The site on this PqqD family protein from Clostridium perfringens poses a mixed chemical problem. Leucine, isoleucine and aromatic side chains from its helices and strands lie among serine, asparagine, glutamine and charged groups, so a binder has to cover nonpolar surface while leaving polar atoms with partners. The binder here is a nanobody (VHH). All structures and effects on binding below are computed estimates, and none has been tested by experiment.

Target sequence: MVVSKNIYYRFESEINNGTLYIFDIIKQKIIKSNYFSYLIISNIDKNKSYSEIIAIISEVFKDYSKNEIEGLLNQGIEYLKKYEVLE

Starting nanobody: QLQLQESGPGLVKPSETLSLTCTVSGGSIFSGSYGWGWIRQPPGKGLEWIGDILLTGFADYNPSLENRVTISVDTSKNQFSLKLSSVTAADTAVYYCARFLRKNGRLVRLSVRGQGTLVTVSS

Here is the predicted structure of the unmutated complex.
């Protein structure tokens, strides 16, 4: 599972307390999201394993259980696949 | 036991922004299986899906509204919200907040719905 070659993304820490922008150069569409989703896409792009991504997100979002974080990660991955951000 | 309650102004002037909040009680908004969003029913018409948001911040919107709609989530308040900009009389409707079951990136069904609140767009 990799980030598509047609995708650029950028995280802007100063906009709305952190905004992720994902741009698809073929569809010419912008997806806006948050810091949680930035941790998803950026660590997939760094070739981190699923368990490594869970650990990274858990360290940032300490108030959430592992099961809650797994559910959100799976939901985010399915969304990103649906919009062909991930291959 | 999970309940959704809409709140916000019942009257909005044309060209302004319709803004509603949904408060979740009897359970946590924090769930990986659900989207949180809005539907509406204009007078004498059927239900129209507006959109929903995942707690990851990813949102899906009805294509007919996507240029005017924003749905947001605030997990600290157990709330999510709707903003619909540049309203006209055509946006007069009963607005319901809702929890949707999602699988494989697709909306499967409405899981829970609020009681609804009428919003009238009028001068």
């Amino acid at each position: 599972m990799v980030v598509s070659k047609n995708i650029y993304y950028r995280f802007e820490s100063e906009i709305n307390n952190g905004t992720l922008y994902i741009f698809d150069i073929i569809k010419q569409k912008i997806i806006k999201s948050n810091y949680f989703s930035y941790l998803i896409i950026s660590n997939i792009d760094k070739n981190k394993s699923y368990s490594e991504i869970i650990a990274i997100i858990s360290e940032v979002f300490k108030d959430y259980s592992k099961n809650e974080i797994e559910g959100l990660l799976n939901q985010g991955i399915e969304y990103l696949k649906k919009y062909e951000v991930l291959e | 036991q999970l309940q959704l309650q809409e709140s916000g102004p019942g009257l909005v002037k044309p060209s302004e922004t319709l803004s509603l909040t949904c408060t979740v009680s009897g359970g946590s908004i924090f769930s990986g299986s659900y989207g949180w969003g809005w539907i509406r029913q204009p007078p004498g018409k059927g239900l129209e899906w507006i959109g929903d948001i995942l707690l990851t911040g990813f949102a899906d919107y009805n294509p007919s509204l996507e240029n005017r709609v924003t749905i947001s989530v605030d997990t600290s308040k157990n709330q999510f919200s709707l903003k619909l900009s540049s309203v006209t009389a055509a946006d007069t409707a009963v607005y319901y907040c809702a929890r949707f079951l999602r699988k494989n990136g697709r909306l499967v069904r409405l899981s829970v719905r609020g009681q609804g609140t009428l919003v009238t767009v009028s001068s």

Numbering runs sequentially along each chain and follows no antibody scheme. Each mutant is made from the running best and compared with it, beginning with the starting nanobody.

T56S removes a methyl group from Thr56 in the binder's CDR2. This threonine rests against target Phe36 and Leu72, and its backbone hydrogen bonds to target Ser33, Asn34 and Ser37. Predicted binding by the T56S mutant trails that of the running best by a wide margin. The model finds no reliable placement for it. Since serine keeps the hydroxyl, the loss probably reflects the methyl's packing or the way a branched side chain steadies the backbone.

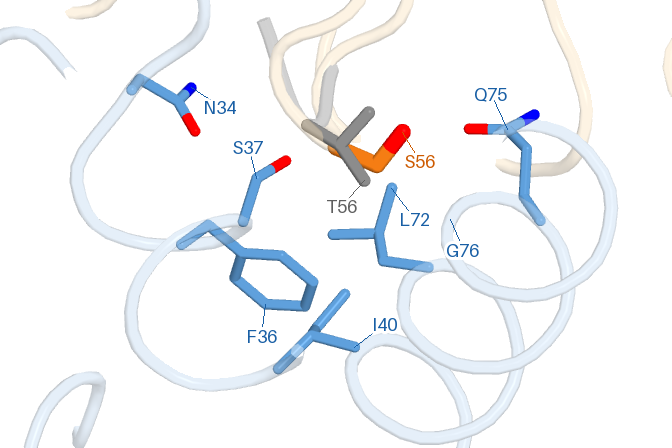
T56S near target Phe36, Ser37 and Leu72, with the old side chain gray, the new one orange and target residues blue. In every panel, a dashed line is a polar contact in that particular model; a bond that most other predictions lack is treated as absent in the text.

G57S adds a small polar side chain at binder Gly57, which only grazes target Lys32, Ser33 and Asn34. The G57S mutant is predicted to be a weaker binder than the running best. Its bound position is too uncertain to read contacts from. Glycine may matter here because it takes little room or allows a backbone turn that other residues resist.

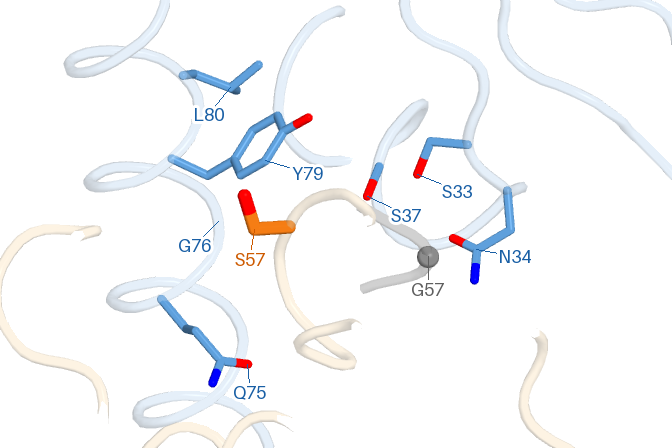
G57S laid onto the earlier design's pose, near target Ser33, Asn34 and Ser37.

F58W enlarges binder Phe58, whose ring sits between strand and helix among target Ile22, Ile31, Ser33, Ser37, Gly76, Tyr79 and Leu80. Note on F58W: computed binding goes down sharply. No dependable complex emerges. The likely explanation is that this largely nonpolar pocket cannot accommodate the wider indole.

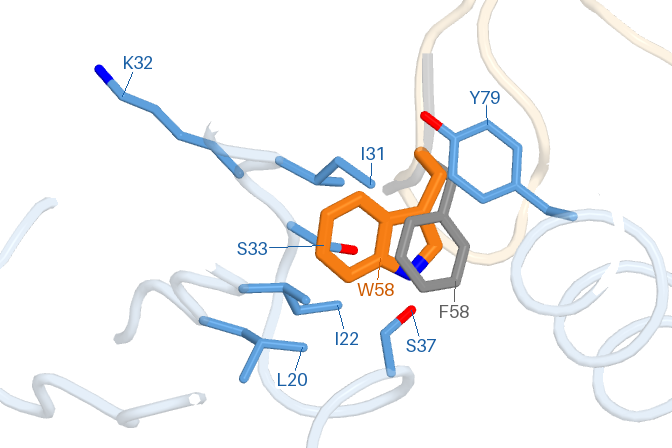
F58W laid onto the earlier design's pose, near target Ile22, Ile31 and Tyr79.

G32A adds a methyl in CDR1, where binder Gly32 makes a backbone hydrogen bond to target Gln75. In the predictions, the G32A change seems to help. Ala32 keeps that bond and now lies against target Gly71 and Leu72, while binder Leu55 gains a backbone hydrogen bond to target Asn34. A glycine in a helix leaves a shallow hollow, and the methyl plausibly fills the one at target Gly71. G32A is carried forward.

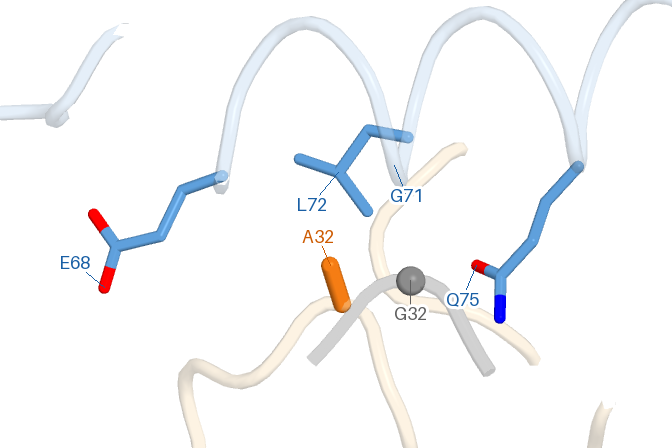
G32A beside target Glu68, Gly71, Leu72 and Gln75.

R102Y exchanges a positive charge in CDR3 for a neutral aromatic ring. Binder Arg102 lies near the like charge of target Lys82 in the starting model, though it holds no steady contact in the running best. Against the target, the R102Y mutant is predicted to perform better than the running best. Tyr102 has no consistent partner in this model either, so contacts do not explain the gain. Relief of charge repulsion is one possibility. R102Y joins G32A in the running best.

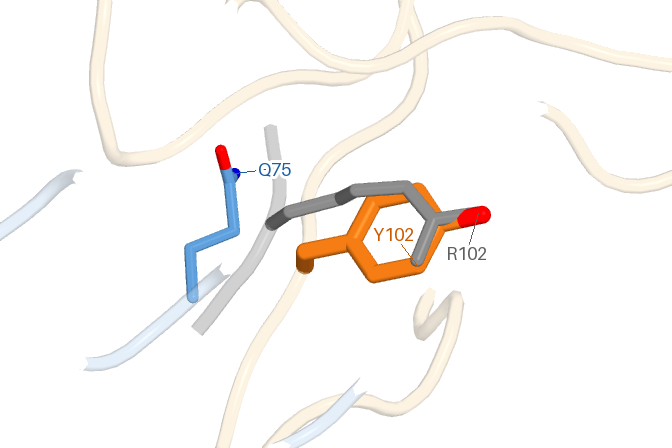
R102Y with target Gln75.

F58T puts a short, branched alcohol in place of binder Phe58, which at this stage touches target Ile31, Ser33, Ser37, Gly76, Tyr79 and Leu80. Modeled binding by the F58T mutant falls far behind that of the running best. The nanobody cannot be placed with confidence. Threonine presumably leaves much of the pocket empty and brings a hydroxyl into greasy surroundings.

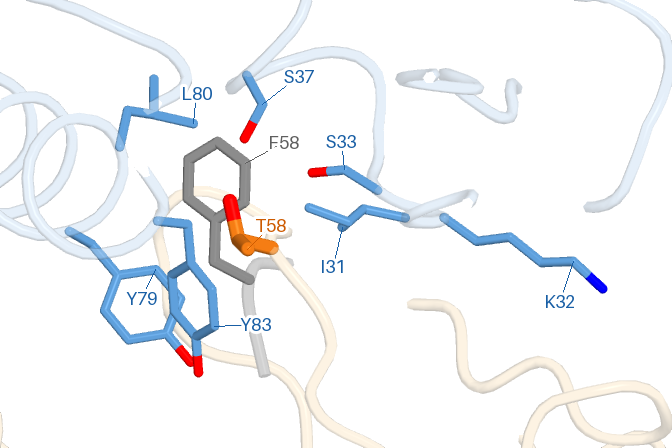
F58T among target Ile31, Ser33, Tyr79 and Leu80.

F58N replaces the same ring, lodged between target Ile31, Tyr79 and Leu80, with a small amide. The F58N mutant is expected to be a much weaker binder than the running best. Again the bound arrangement is unresolved. An amide could in principle pair with the target serines lining the pocket, but that apparently cannot repay the lost hydrophobic burial.

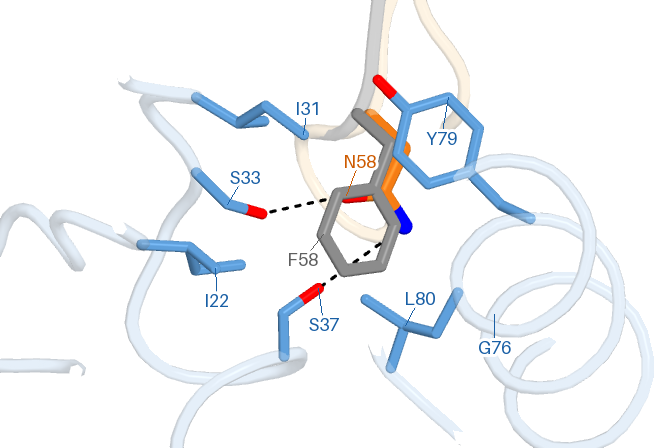
F58N among target Ile22, Ile31, Ser37 and Leu80.

F58Y keeps the ring that touches those same target residues and adds a hydroxyl at its tip. Note on F58Y: predicted binding drops steeply. No trustworthy pose results, even from so modest a chemical change. This suggests that the pocket offers neither space nor a well-placed partner for a buried hydroxyl.

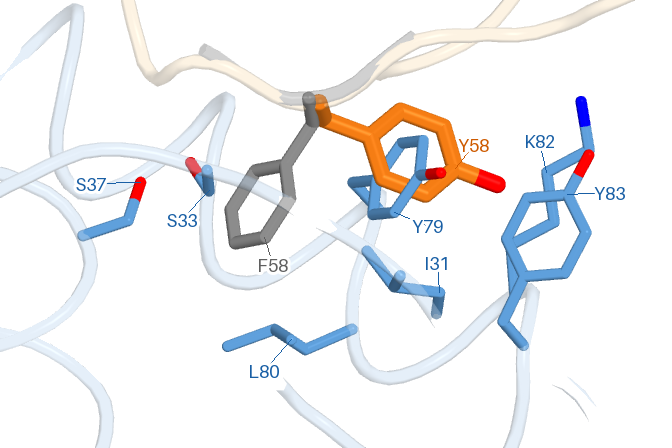
F58Y laid onto the earlier design's pose, near target Ile31, Tyr79, Leu80 and Tyr83.

S31I places a branched hydrocarbon at binder Ser31, a CDR1 residue that just brushes target Leu72. The S31I change seems to hurt modeled binding. Ile31 finds no lasting contact. Binder Leu54 picks up target Tyr79, but binder Ala32 loses its backbone bond to target Gln75 and Phe58 loses touch with target Gly76. The added bulk may disturb the neighboring backbone while burying nothing in return.

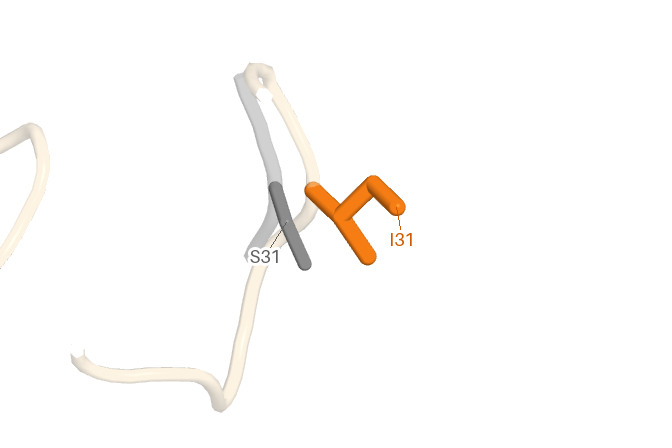
S31I, with no target residue close enough to be drawn.

G57A adds only a methyl to binder Gly57, in light contact with target Lys32, Ser33 and Asn34. Against the target, the G57A mutant is computed to perform far worse than the running best. The model settles on no clear binding mode. With both serine and alanine disfavored, the trouble probably lies in having a side chain here at all, whatever its polarity.

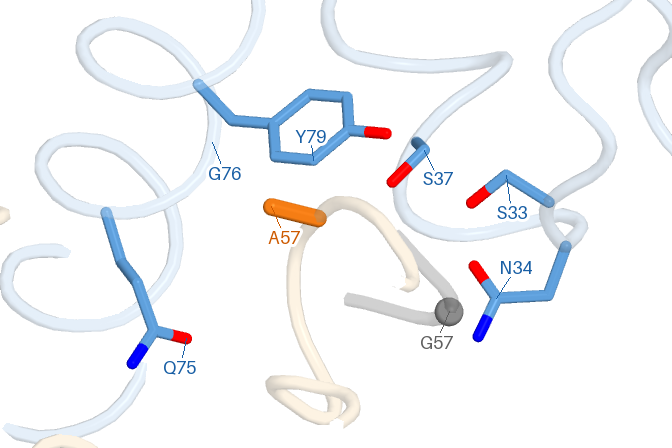
G57A laid onto the earlier design's pose, near target Ser33, Asn34 and Gly76.

S31Y installs a phenol ring at binder Ser31, at the fringe of target Leu72. Predicted binding by the S31Y mutant trails that of the running best. Tyr31 makes no steady contact, and the only other change is that binder Leu54 meets target Tyr79. The contacts give no clear cause for the decline.

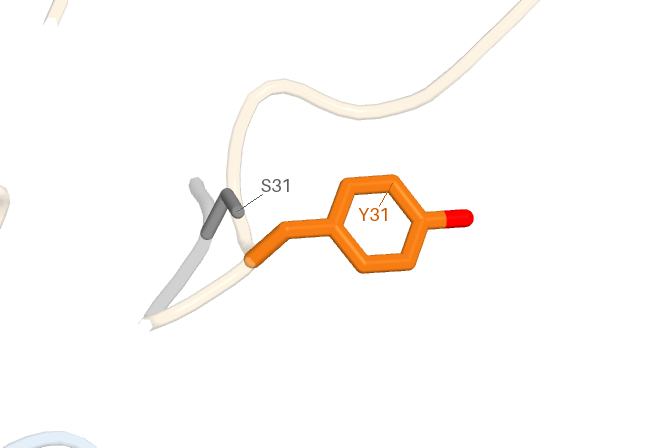
S31Y, with no target residue near enough to appear.

L54H puts a polar imidazole in CDR2, where binder Leu54 leans on target Gln75. The L54H mutant is modeled as a far weaker binder than the running best. His54 touches both Gln75 and Tyr79 of the target, and its neighbors rearrange: binder Thr56 reaches target Gly76, while Phe58 trades that contact for target Tyr83. Binder Ala59 loses its backbone bond to target Tyr79, and binder Asp60 no longer rests on target Tyr83. The cost of desolvating histidine, together with these losses, likely outweighs the new contacts.

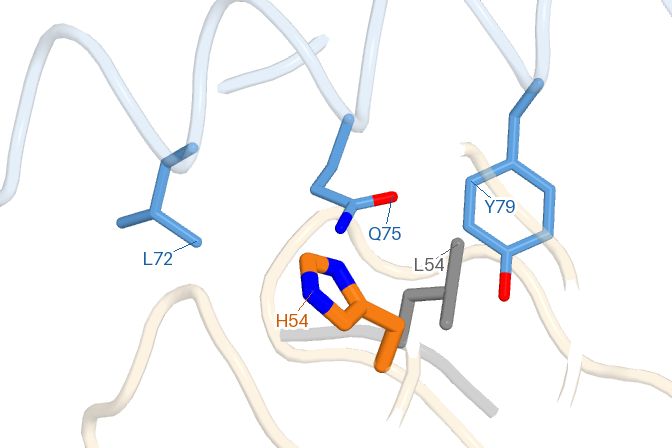
L54H beside target Leu72, Gln75 and Tyr79.

L55V shortens binder Leu55 and moves its branch point next to the backbone. In the running best, the leucine only skims target Asn34, Leu72 and Gln75. Note on L55V: predicted binding goes up greatly. Val55 sits against target Leu72 and makes a backbone hydrogen bond to target Asn34. In CDR1, binder Phe30 gains contacts with target Phe36, Phe61 and Ile69. Some contacts lapse: binder Leu54 with target Gln75, Phe58 with target Gly76, and the Thr56 backbone bond to target Asn34. The compact valine may let both loops settle so that Phe30 is more fully buried. L55V is carried forward with G32A and R102Y.

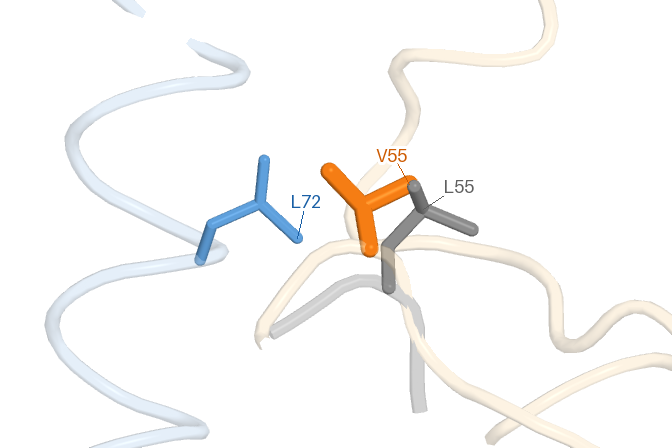
L55V next to target Leu72.

T56Y puts a large ring at binder Thr56, which contacts target Phe36 and Leu72 and now has backbone bonds to target Ser33 and Ser37. The T56Y change seems to hurt badly in the predictions. Tyr56 touches target Phe36, Leu72, Gln75, Gly76 and Tyr79, but keeps only the bond to Ser37, and the nanobody shifts. Binder Leu54 and Val55 gain contacts, while Phe30 and Ala32 lose target Glu68 and Ala32 also leaves target Gly71. The ring appears to make room for itself at the expense of CDR1. Taken with T56S, this points to a narrow size preference.

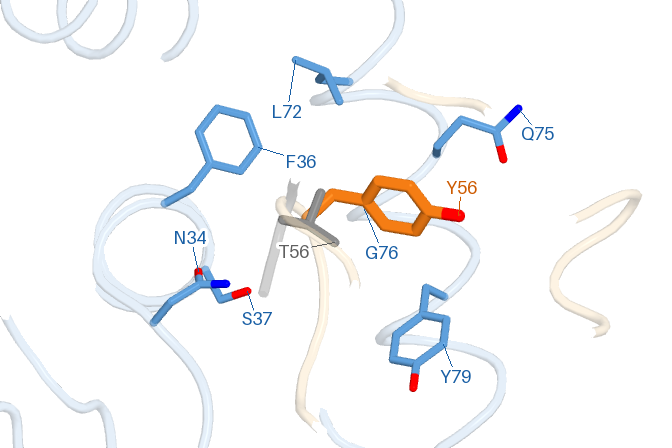
T56Y among target Phe36, Leu72, Gln75 and Tyr79.

F58M substitutes a flexible, nonpolar thioether for binder Phe58, currently surrounded by target Ile31, Ser33, Ser37, Tyr79 and Leu80. Against the target, the F58M mutant is expected to perform worse than the running best. Met58 contacts target Tyr79, Leu80 and Tyr83, giving up Ile31 and both serines. Binder Leu54 gains target Gln75 and Tyr79, and Gly57 forms a backbone bond to target Ser33. Hydrophobicity seems enough to preserve a defined pose, but spanning the pocket probably takes the flat phenyl ring.

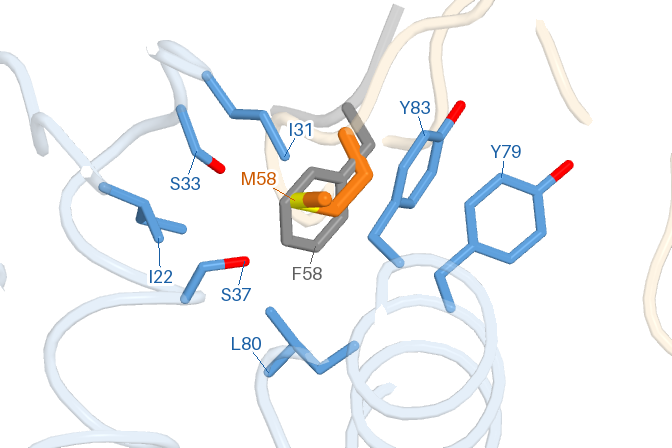
F58M among target Ile31, Tyr79, Leu80 and Tyr83.

F30R brings a charge to binder Phe30, which nestles among target Phe36, Phe61, Tyr64, Glu68, Ile69 and Leu72. Computed binding by the F30R mutant falls short of that of the running best. Arg30 forms salt bridges with target Asp63 and Glu68, bonds to the Asp63 backbone and still lies along Tyr64 and Glu68, but the other nonpolar contacts are gone. Among several adjustments elsewhere, binder Ala32 loses a backbone bond to target Glu68. Salt bridges compete with water, and here they likely return less than the buried ring does.

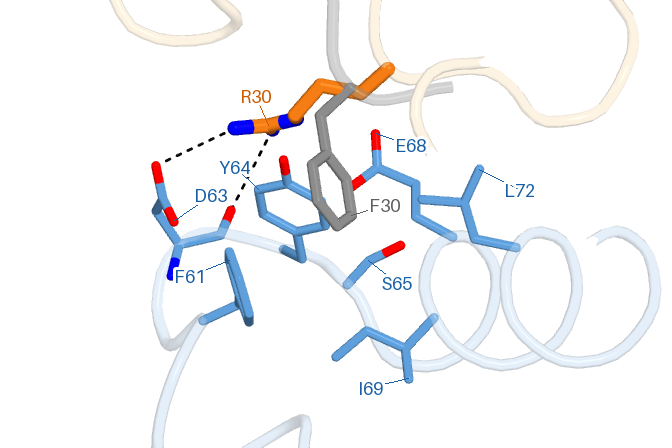
F30R near target Phe61, Asp63, Tyr64 and Glu68.

S31R places a long cationic side chain at binder Ser31, now in glancing contact with target Glu68 and Leu72. The S31R mutant is predicted to be a much weaker binder than the running best. Arg31 touches the same residues just as lightly and forms no salt bridge. Binder Leu54 regains target Gln75, while Ala32 loses its backbone bond to target Glu68. As with isoleucine and tyrosine, a large residue may suit this loop poorly, though the contacts hardly account for the size of the drop.

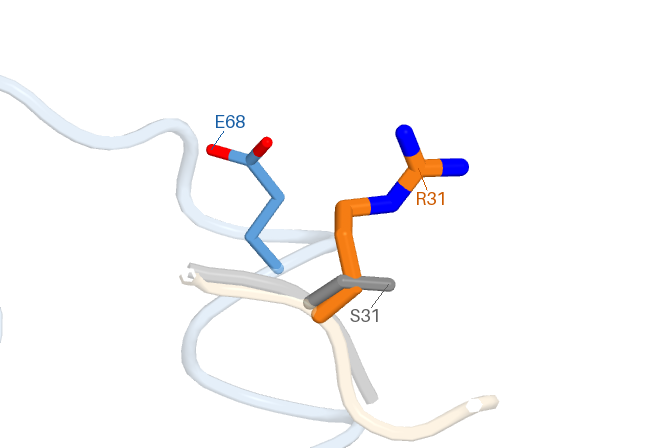
S31R with target Glu68.

The best design overall carries G32A, L55V and R102Y, and it is predicted to bind far better than the starting nanobody.

Final sequence: QLQLQESGPGLVKPSETLSLTCTVSGGSIFSASYGWGWIRQPPGKGLEWIGDILVTGFADYNPSLENRVTISVDTSKNQFSLKLSSVTAADTAVYYCARFLYKNGRLVRLSVRGQGTLVTVSS

Its interface is modeled with confidence. CDR1 and CDR2 supply most of it, while binder Tyr102 now lies against target Gln75 and binder framework residue Thr75 makes a backbone hydrogen bond to target Tyr64.

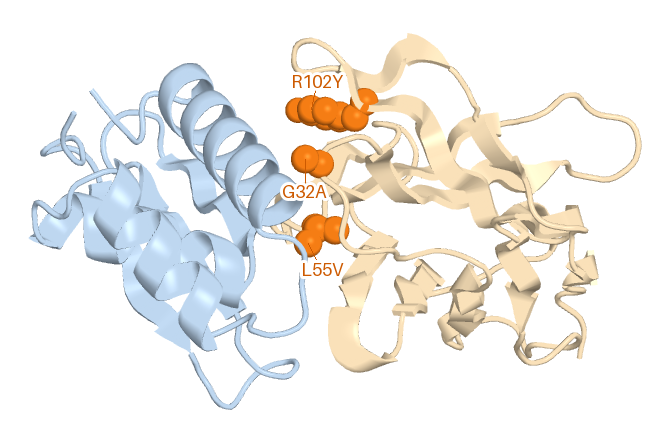
The whole final complex, with the target pale blue, the binder pale orange and the side chains that differ from the start as orange spheres.

For this target, the predictions favor closely sized, mostly nonpolar side chains, with the binder's backbone supplying the hydrogen bonds. Two phenylalanines carry the packing: binder Phe58 between target Ile31, Tyr79 and Leu80, and binder Phe30 against target Phe36, Phe61, Tyr64 and Ile69. Between them, compact Ala32, Val55 and Thr56 gather around target Leu72 while their backbones engage target Ser33, Asn34, Ser37, Glu68 and Gln75. Among the residues tried, the models also prefer serine at binder position 31, leucine at 54, glycine at 57 and neutral tyrosine at 102. They disfavor larger, more polar or more flexible replacements for Phe58, trimming or enlarging Thr56, a side chain at 57, histidine at 54, bulk at 31, and trading the Phe30 ring for salt bridges.